Engineer: A tryptophan sits in a loop at this binding site, which also takes in strands and helices. The target is a PqqD family protein from a Gemmatimonadaceae bacterium, possibly a single domain of it.

Target: MPLPIPHPDVIARALPDGSVLFHSSTEVYFGLNETGTLIWNALAEGAGSEEALTAAVLTRWPDASAGDVSCHVRELLADLSAEGLVVDPEAGVLRR

Starting design, an 88-residue minibinder: MEELLLSREFIIEIIEIRKEEGKAEVRFKVRSKKLSDFDFEIIELLLRELFRFYGGLPGGPNLFRFDFDPANSNEDDPDVIVIIRFKL

A model of the two together, with the target as the first chain:
């Protein structure tokens, strides 16, 4: 179950408590909170599964519910895809 | 209540908050003395204001989309309406 990767046209800037994303092709700005940023950075580093993303979030917030975090990860991945912020790894390589 | 965030180059005011159908919109009025500064800096300021309102922690909204309405922007009165959209 391969995860997407950040769209190559998205520029990210880290903040102390989140991130700003700019999709240079659509010229749209987005914000991510701290949890979203953790997930985004993991995708950029090549995270292999939703389970790996869930584990990363639980490592940072160990008191969170594993079930809630898993659902949250899935929802964020869907939202990133719907906004064109991520691409399939093969699509990202072809780019064109 | 101080819904106004001040920086030396920006004045930011929350105009309206709407919640419908599991979605939210927050509308900001932004005034800048430097129109060329509508990039990451203004987005950062708006996110920090939004995080004060919604907490910005796990279990809350994670992804925020920014839409700009520059219709009234000009050198003399550069008010811009920024709309932040997110799922609840």
């Amino acid at each position: 179950m391969p995860l997407p990767i950040p769209h190559p046209d998205v520029i990210a800037r880290a903040l102390p408590d989140g991130s700003v994303l700019f999709h240079s092709s659509t010229e749209v700005y987005f914000g991510l909170n701290e949890t979203g940023t953790l997930i985004w950075n993991a995708l950029a580093e090549g995270a292999g599964s939703e389970e790996a993303l869930t584990a990363a979030v639980l490592t940072r917030w160990p008191d969170a519910s594993a079930g809630d975090v898993s659902c949250h990860v899935r929802e964020l991945l869907a939202d990133l895809s719907a906004e064109g912020l991520v691409v399939d790894p093969e699509a990202g390589v072809l780019r064109r | 209540m101080e819904e106004l965030l001040l920086s030396r180059e920006f004045i930011i005011e929350i105009i309206e908050i709407r919640k419908e159908e599991g979605k939210a919109e927050v509308r900001f009025k932004v005034r800048s003395k430097k129109l060329s500064d509508f990039d990451f800096e203004i987005i950062e300021l708006l996110l920090r204001e939004l995080f004060r309102f919604y907490g910005g922690l796990p279990g809350g909204p994670n992804l925020f989309r920014f839409d700009f309405d520059p219709a009234n922007s000009n050198e003399d009165d550069p008010d811009v309406i920024v709309i932040i959209r997110f799922k609840l």

How do the two meet?

Analyst: The structures and binding effects here all come from computation, not measurement. The binder's second helix lies across the target's strands, and its third strand pairs with the target backbone at Y29 and G31. The loop between them reaches that tryptophan, target W61. Every edit is on the binder, and each mutant is compared with the reference, the best design so far.

Engineer: How does F40Y+L47S affect binding?

Analyst: Predicted binding is essentially unaltered. In the second helix, F40 covers target I11, R13, V20, F22 and Y29, whereas tyrosine keeps only R13 and V20. Serine at 47 gives up leucine's packing on target G31. New contacts elsewhere, including a hydrogen bond from binder Y54 to target N33, may compensate.

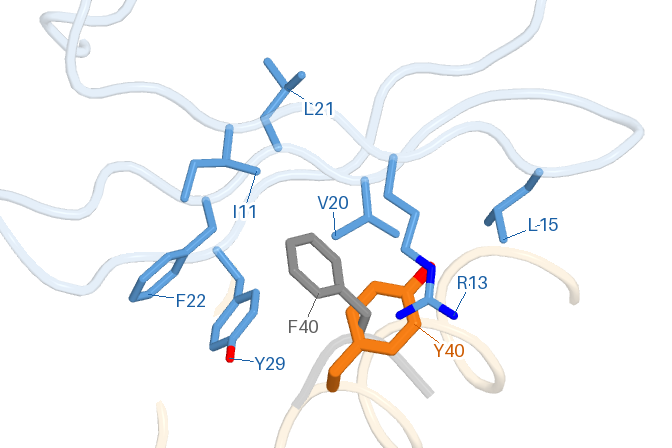
F40Y beside target R13, V20 and Y29, with the old side chain gray, the new one orange and target residues blue. The close-ups each come from a single predicted structure, whose polar contacts are dashed; a bond that most other predictions lack is treated as absent in the text.

Engineer: Is F40Y+L63N an upgrade or a downgrade?

Analyst: A large predicted downgrade. L63, on the third strand, normally nestles among target F30, L32, D79, L80 and L85. The mutant cannot be placed reliably, so its contacts are unknown. Since F40Y is tolerated alongside L47S, I suspect the polar asparagine, facing a mostly greasy pocket.

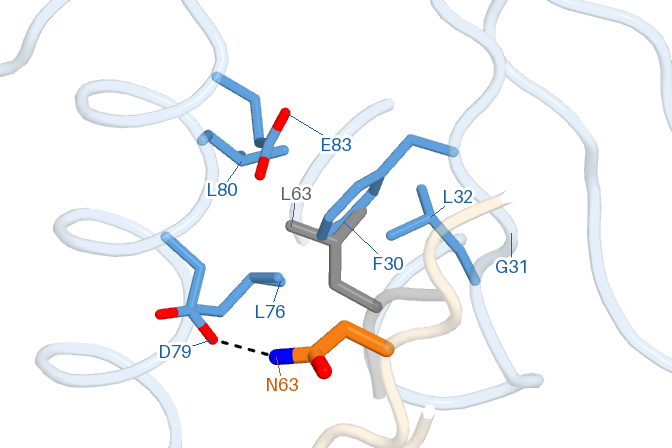
L63N with target F30, L32, D79 and L80.

Engineer: Can E16S+F40M out-bind the reference?

Analyst: No, the prediction is a tie. Position 16, on the first strand, makes no lasting target contact with either side chain. Methionine at 40 keeps target R13, V20 and Y29 but loses I11 and F22, so a flexible hydrophobic chain seems adequate here.

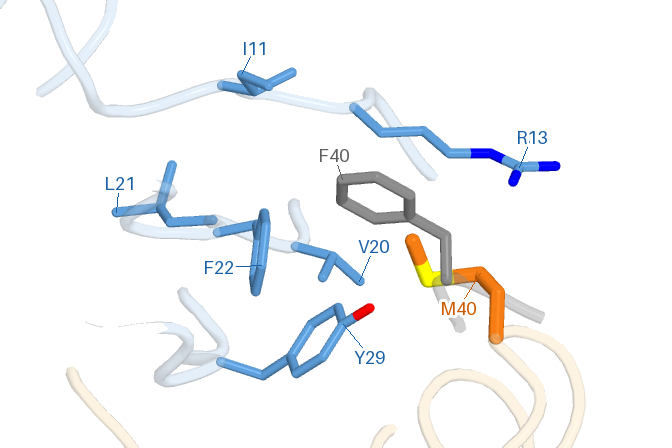
F40M with target I11, R13, V20, F22 and Y29.

Engineer: Characterise the effect of F51T+K87E.

Analyst: Binding is expected to stay about the same. F51, in the second helix, touches target D17 and N33, while threonine retains only N33. On the fourth strand, K87E removes a salt bridge to target D79. Binder L57 and P58 gain contacts with target W61, T35 and V57, which may offset those losses.

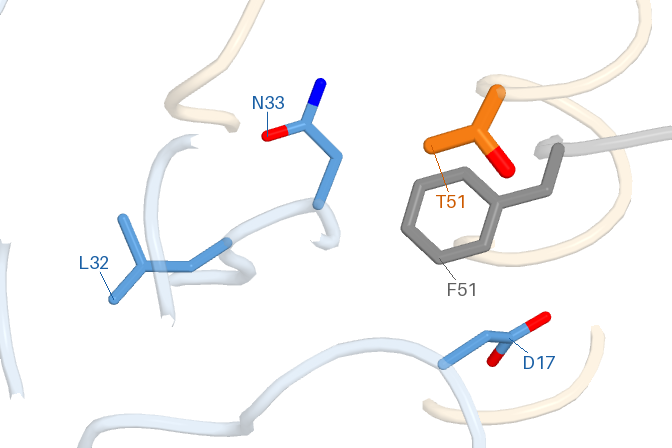
F51T near target D17, L32 and N33.

Engineer: Is F40W+F64W a step up or down?

Analyst: A predicted step down. W40 keeps phenylalanine's partners except target I11. W64, on the third strand, retains both the backbone hydrogen bond and the packing with target G31. So little changes that the contacts don't explain the decline. Either bulky ring could be awkward to accommodate.

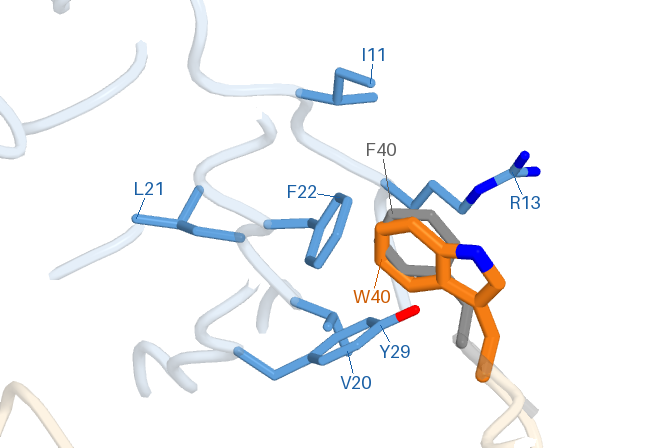
F40W with target I11, R13, V20, F22 and Y29.

Engineer: Can P58I+F64N beat the reference?

Analyst: No, it is predicted to fall far short. Replacing the loop proline loses the contact with target W61, and binder P61 loses its hydrogen bond to target N33. N64 keeps the strand pairing and even adds a hydrogen bond to target G31. The cost could come from a reshaped loop, the missing aromatic ring, or both.

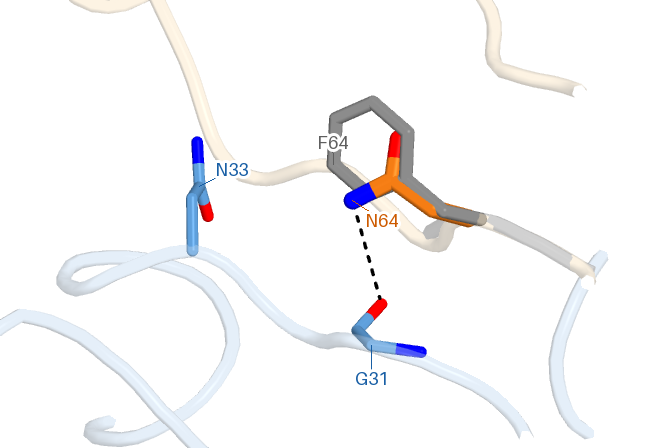
F64N beside target G31 and N33.

Engineer: What does F40W+L63H do?

Analyst: Predicted binding suffers severely. W40 again loses only target I11. Histidine at 63 touches target L76 and D79, abandoning F30, L32, L80 and L85, and neighbouring binder N62 loses some of its hold on target N33. As with asparagine, a polar residue seems a poor match for this pocket, though F40W may contribute.

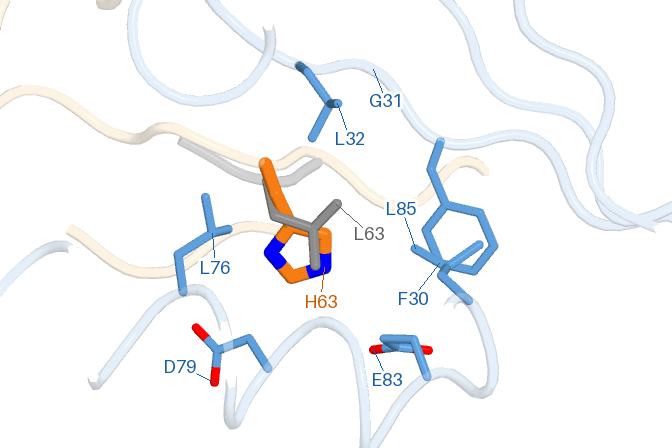
L63H with target F30, L32, L76, D79 and L85.

Engineer: Upgrade or downgrade for F51L+N62A?

Analyst: A predicted upgrade, and it becomes the reference. Leucine at 51 keeps target D17 and N33. In the loop, alanine at 62 gives up target L76 and the side-chain hydrogen bond to N33, but holds N33 through its backbone. Binder G55 and G60 gain backbone bonds to that residue too, while P61 loses its own and settles against target T35. A smaller side chain may let the loop seat better, but the two edits can't be separated.

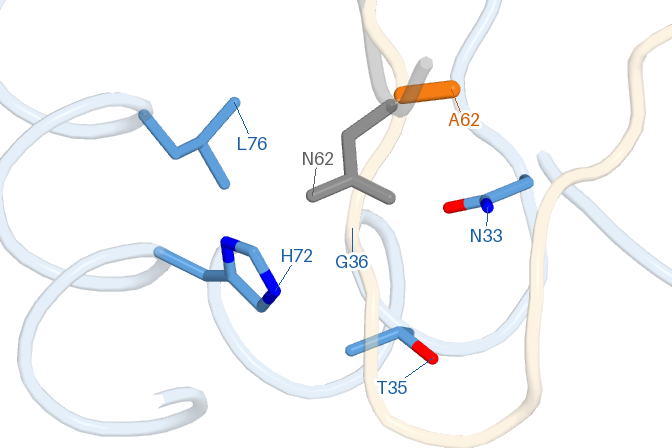
N62A with target N33, T35, H72 and L76.

Engineer: Can F64Y+D79E out-bind that new reference?

Analyst: Yes, it is predicted to, so both edits are carried forward as well. Tyrosine preserves the backbone bond to target G31 and extends its packing from G31 to L32 and N33. Binder position 79, on the fourth strand, has no persistent target contact before or after. The wider reach of Y64 is the likelier cause, though an indirect effect of D79E remains possible.

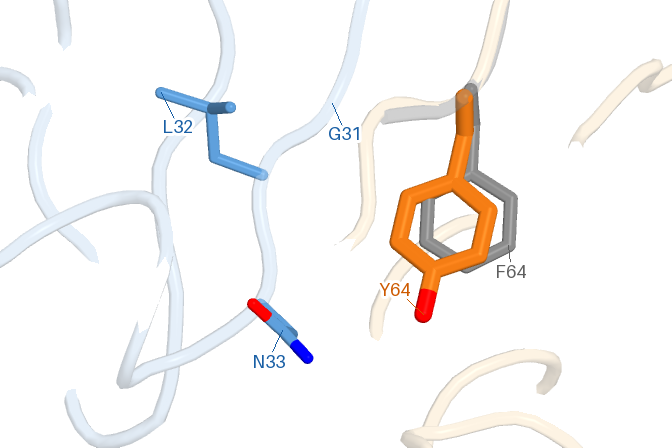
F64Y beside target G31, L32 and N33.

Engineer: Describe the effect of L47F+G60K.

Analyst: Modelled binding hardly changes. L47 rests on target L15 and G31, whereas phenylalanine leaves L15 and spreads over S19, V20, G31 and L32. Lysine at 60 keeps the loop's backbone bond to target N33 and reaches H72. The added contact brings no evident gain, so the reference stays.

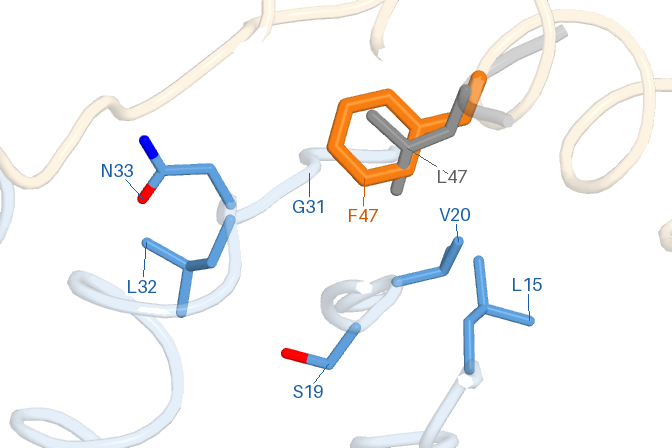
L47F with target L15, S19, V20, G31 and L32.

Engineer: Would G60L+K87I be an upgrade or a downgrade?

Analyst: A downgrade, by prediction. L60 keeps the bond to target N33 and adds packing on D68, V69 and H72. I87 still touches target D79, without the salt bridge. Meanwhile binder Y64 loses target L32 and N33, and L63 trades target L85 for L76. K87E removes the same bridge in a mutant that ties, so the shift along the third strand may matter more.

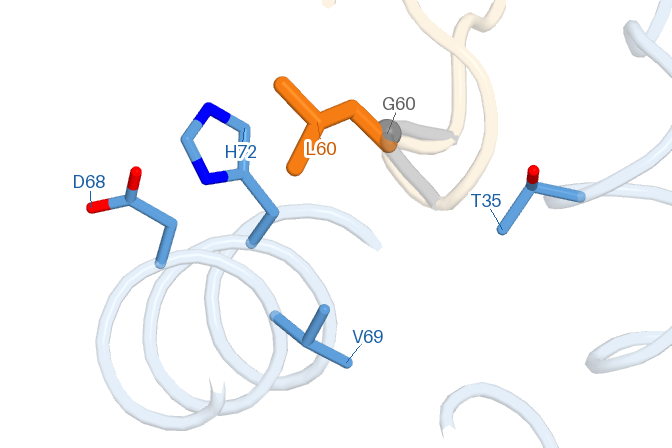
G60L with target T35, D68, V69 and H72.

Engineer: Can L47F+R65K outdo the reference?

Analyst: No, it is expected to fall short. F47 covers target V20, G31 and L32 in place of L15 and G31. On the third strand, lysine keeps arginine's packing on target V28 and F30 and its salt bridge to E83. The losses lie in the loop, where binder G55, P58 and G59 release target N33, W61 and T35. L47F ties when paired with G60K, which casts suspicion on R65K or this particular combination.

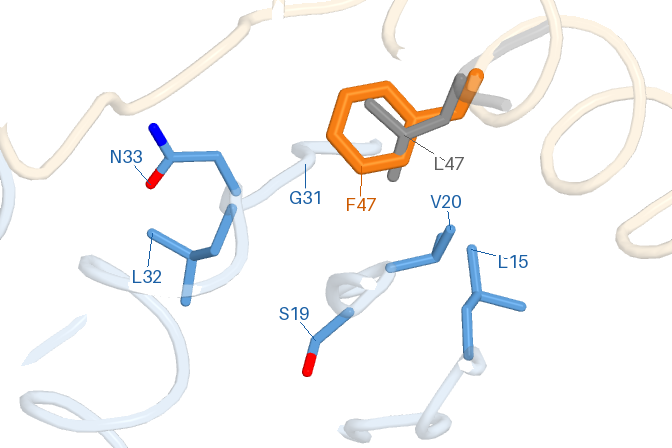
L47F with target L15, V20, G31, L32 and N33.

Engineer: How would you characterise L51I+G59I?

Analyst: Binding suffers in the prediction. Isoleucine at 51 keeps target D17 and N33, but at 59 it loses glycine's backbone bond to target T35 and only grazes that residue. Binder G55 also lets go of target N33, and L47 of target L15. Glycine allows backbone angles that a branched residue resists, so loop distortion is plausible, although L51I may share the blame.

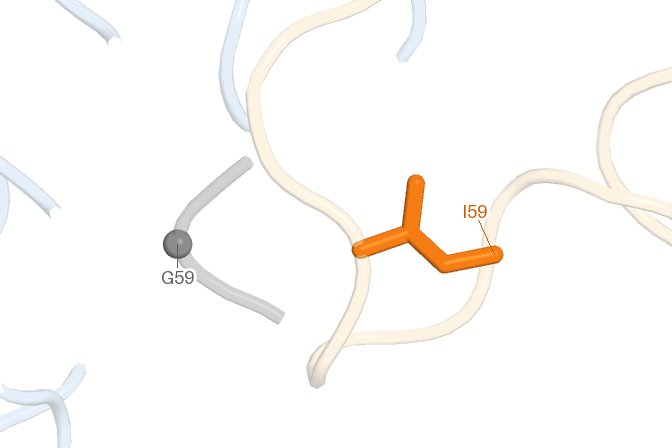
G59I, with the old binder laid onto the new pose and no target residue near enough to draw.

Engineer: Is E44K+L63M an upgrade or a downgrade?

Analyst: Neither; a predicted sideways move. In the reference, E44 on the second helix forms a salt bridge with target R13 and touches L15 and V20. Lysine keeps only L15. Methionine at 63 retains target F30, L32 and D79 while losing L80 and L85. Unlike asparagine or histidine, it stays nonpolar, which may be what the pocket chiefly needs.

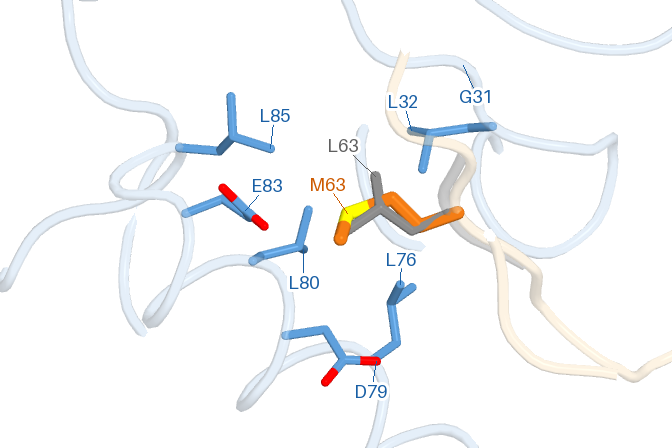
L63M with target L32, D79, L80 and L85.

Engineer: Can F40L+A62V bind better than the reference?

Analyst: No, they tie in the prediction. Leucine at 40 holds just target V20 and Y29, giving up I11, R13 and F22, again suggesting that full coverage is dispensable. Valine at 62 preserves alanine's packing and hydrogen bonds with target N33, as one might expect of bonds made by the backbone.

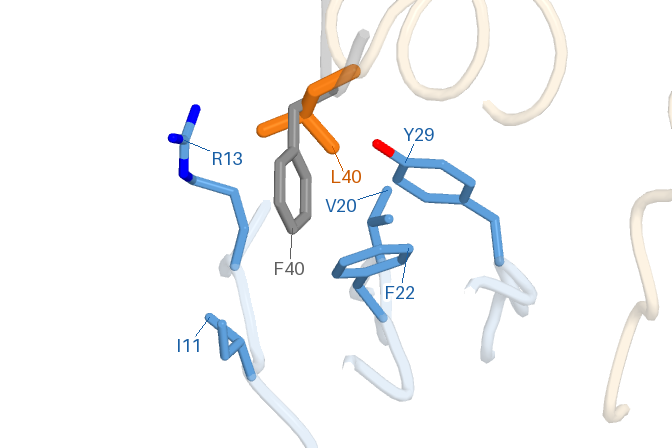
F40L with target I11, R13, V20, F22 and Y29.

Engineer: And the effect of R48T+P61G?

Analyst: Computed binding is about unchanged. R48, in the second helix, forms a salt bridge with target D17 in the starting design, but in the reference it only brushes target L15, as does threonine. Glycine at 61 loses proline's packing on target T35, I39, H72 and L76. The contacts don't explain why that costs so little.

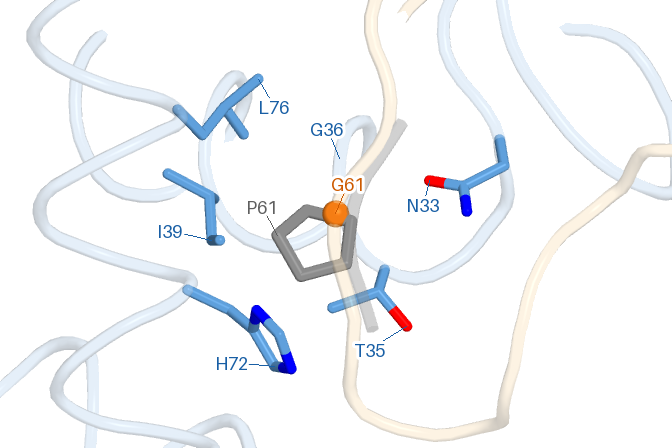
P61G with target T35, I39, H72 and L76.

Engineer: Which design comes out best overall?

Analyst: The one carrying F51L+N62A+F64Y+D79E. It is predicted to bind better than the start, and its interface is modelled with confidence.

Final design: MEELLLSREFIIEIIEIRKEEGKAEVRFKVRSKKLSDFDFEIIELLLRELLRFYGGLPGGPALYRFDFDPANSNEDDPEVIVIIRFKL

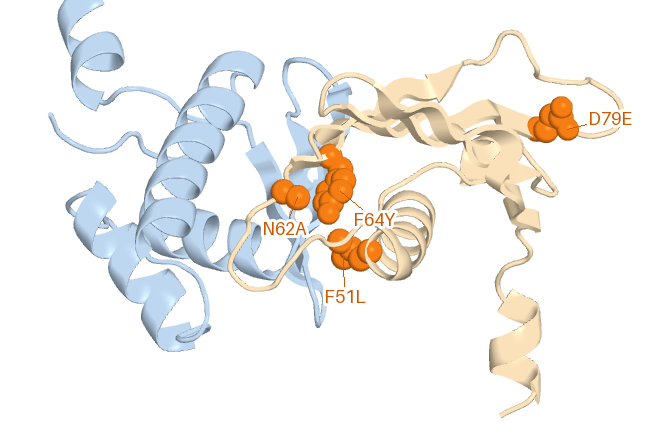
The whole final complex, with the target pale blue, the binder pale orange and side chains that differ from the start as orange spheres.

Engineer: So what does this target want from a binder?

Analyst: The predictions favor a strand that pairs with target Y29 and G31 through binder positions 66 and 64. They favor leucine or methionine at 63, against target F30 and L32, tyrosine at 64, and keeping arginine at 65 opposite target E83. The preceding loop does best with its backbone bonded to target N33 and T35, retaining P58 and G59, with alanine or valine at 62.

On the helix, the favored design lays hydrophobic residues at 40, 43, 47 and 51 across the target's strands and adjoining loops, with considerable latitude at 40 and 47. The salt bridges from binder 44 and 87 look less critical.

With the caveat that every edit comes paired with another, the predictions argue against polar residues at 63, asparagine at 64, tryptophan at 40 or 64, and isoleucine at 58 or 59. They favor preserving the fit of the strand and loop over simply adding contacts.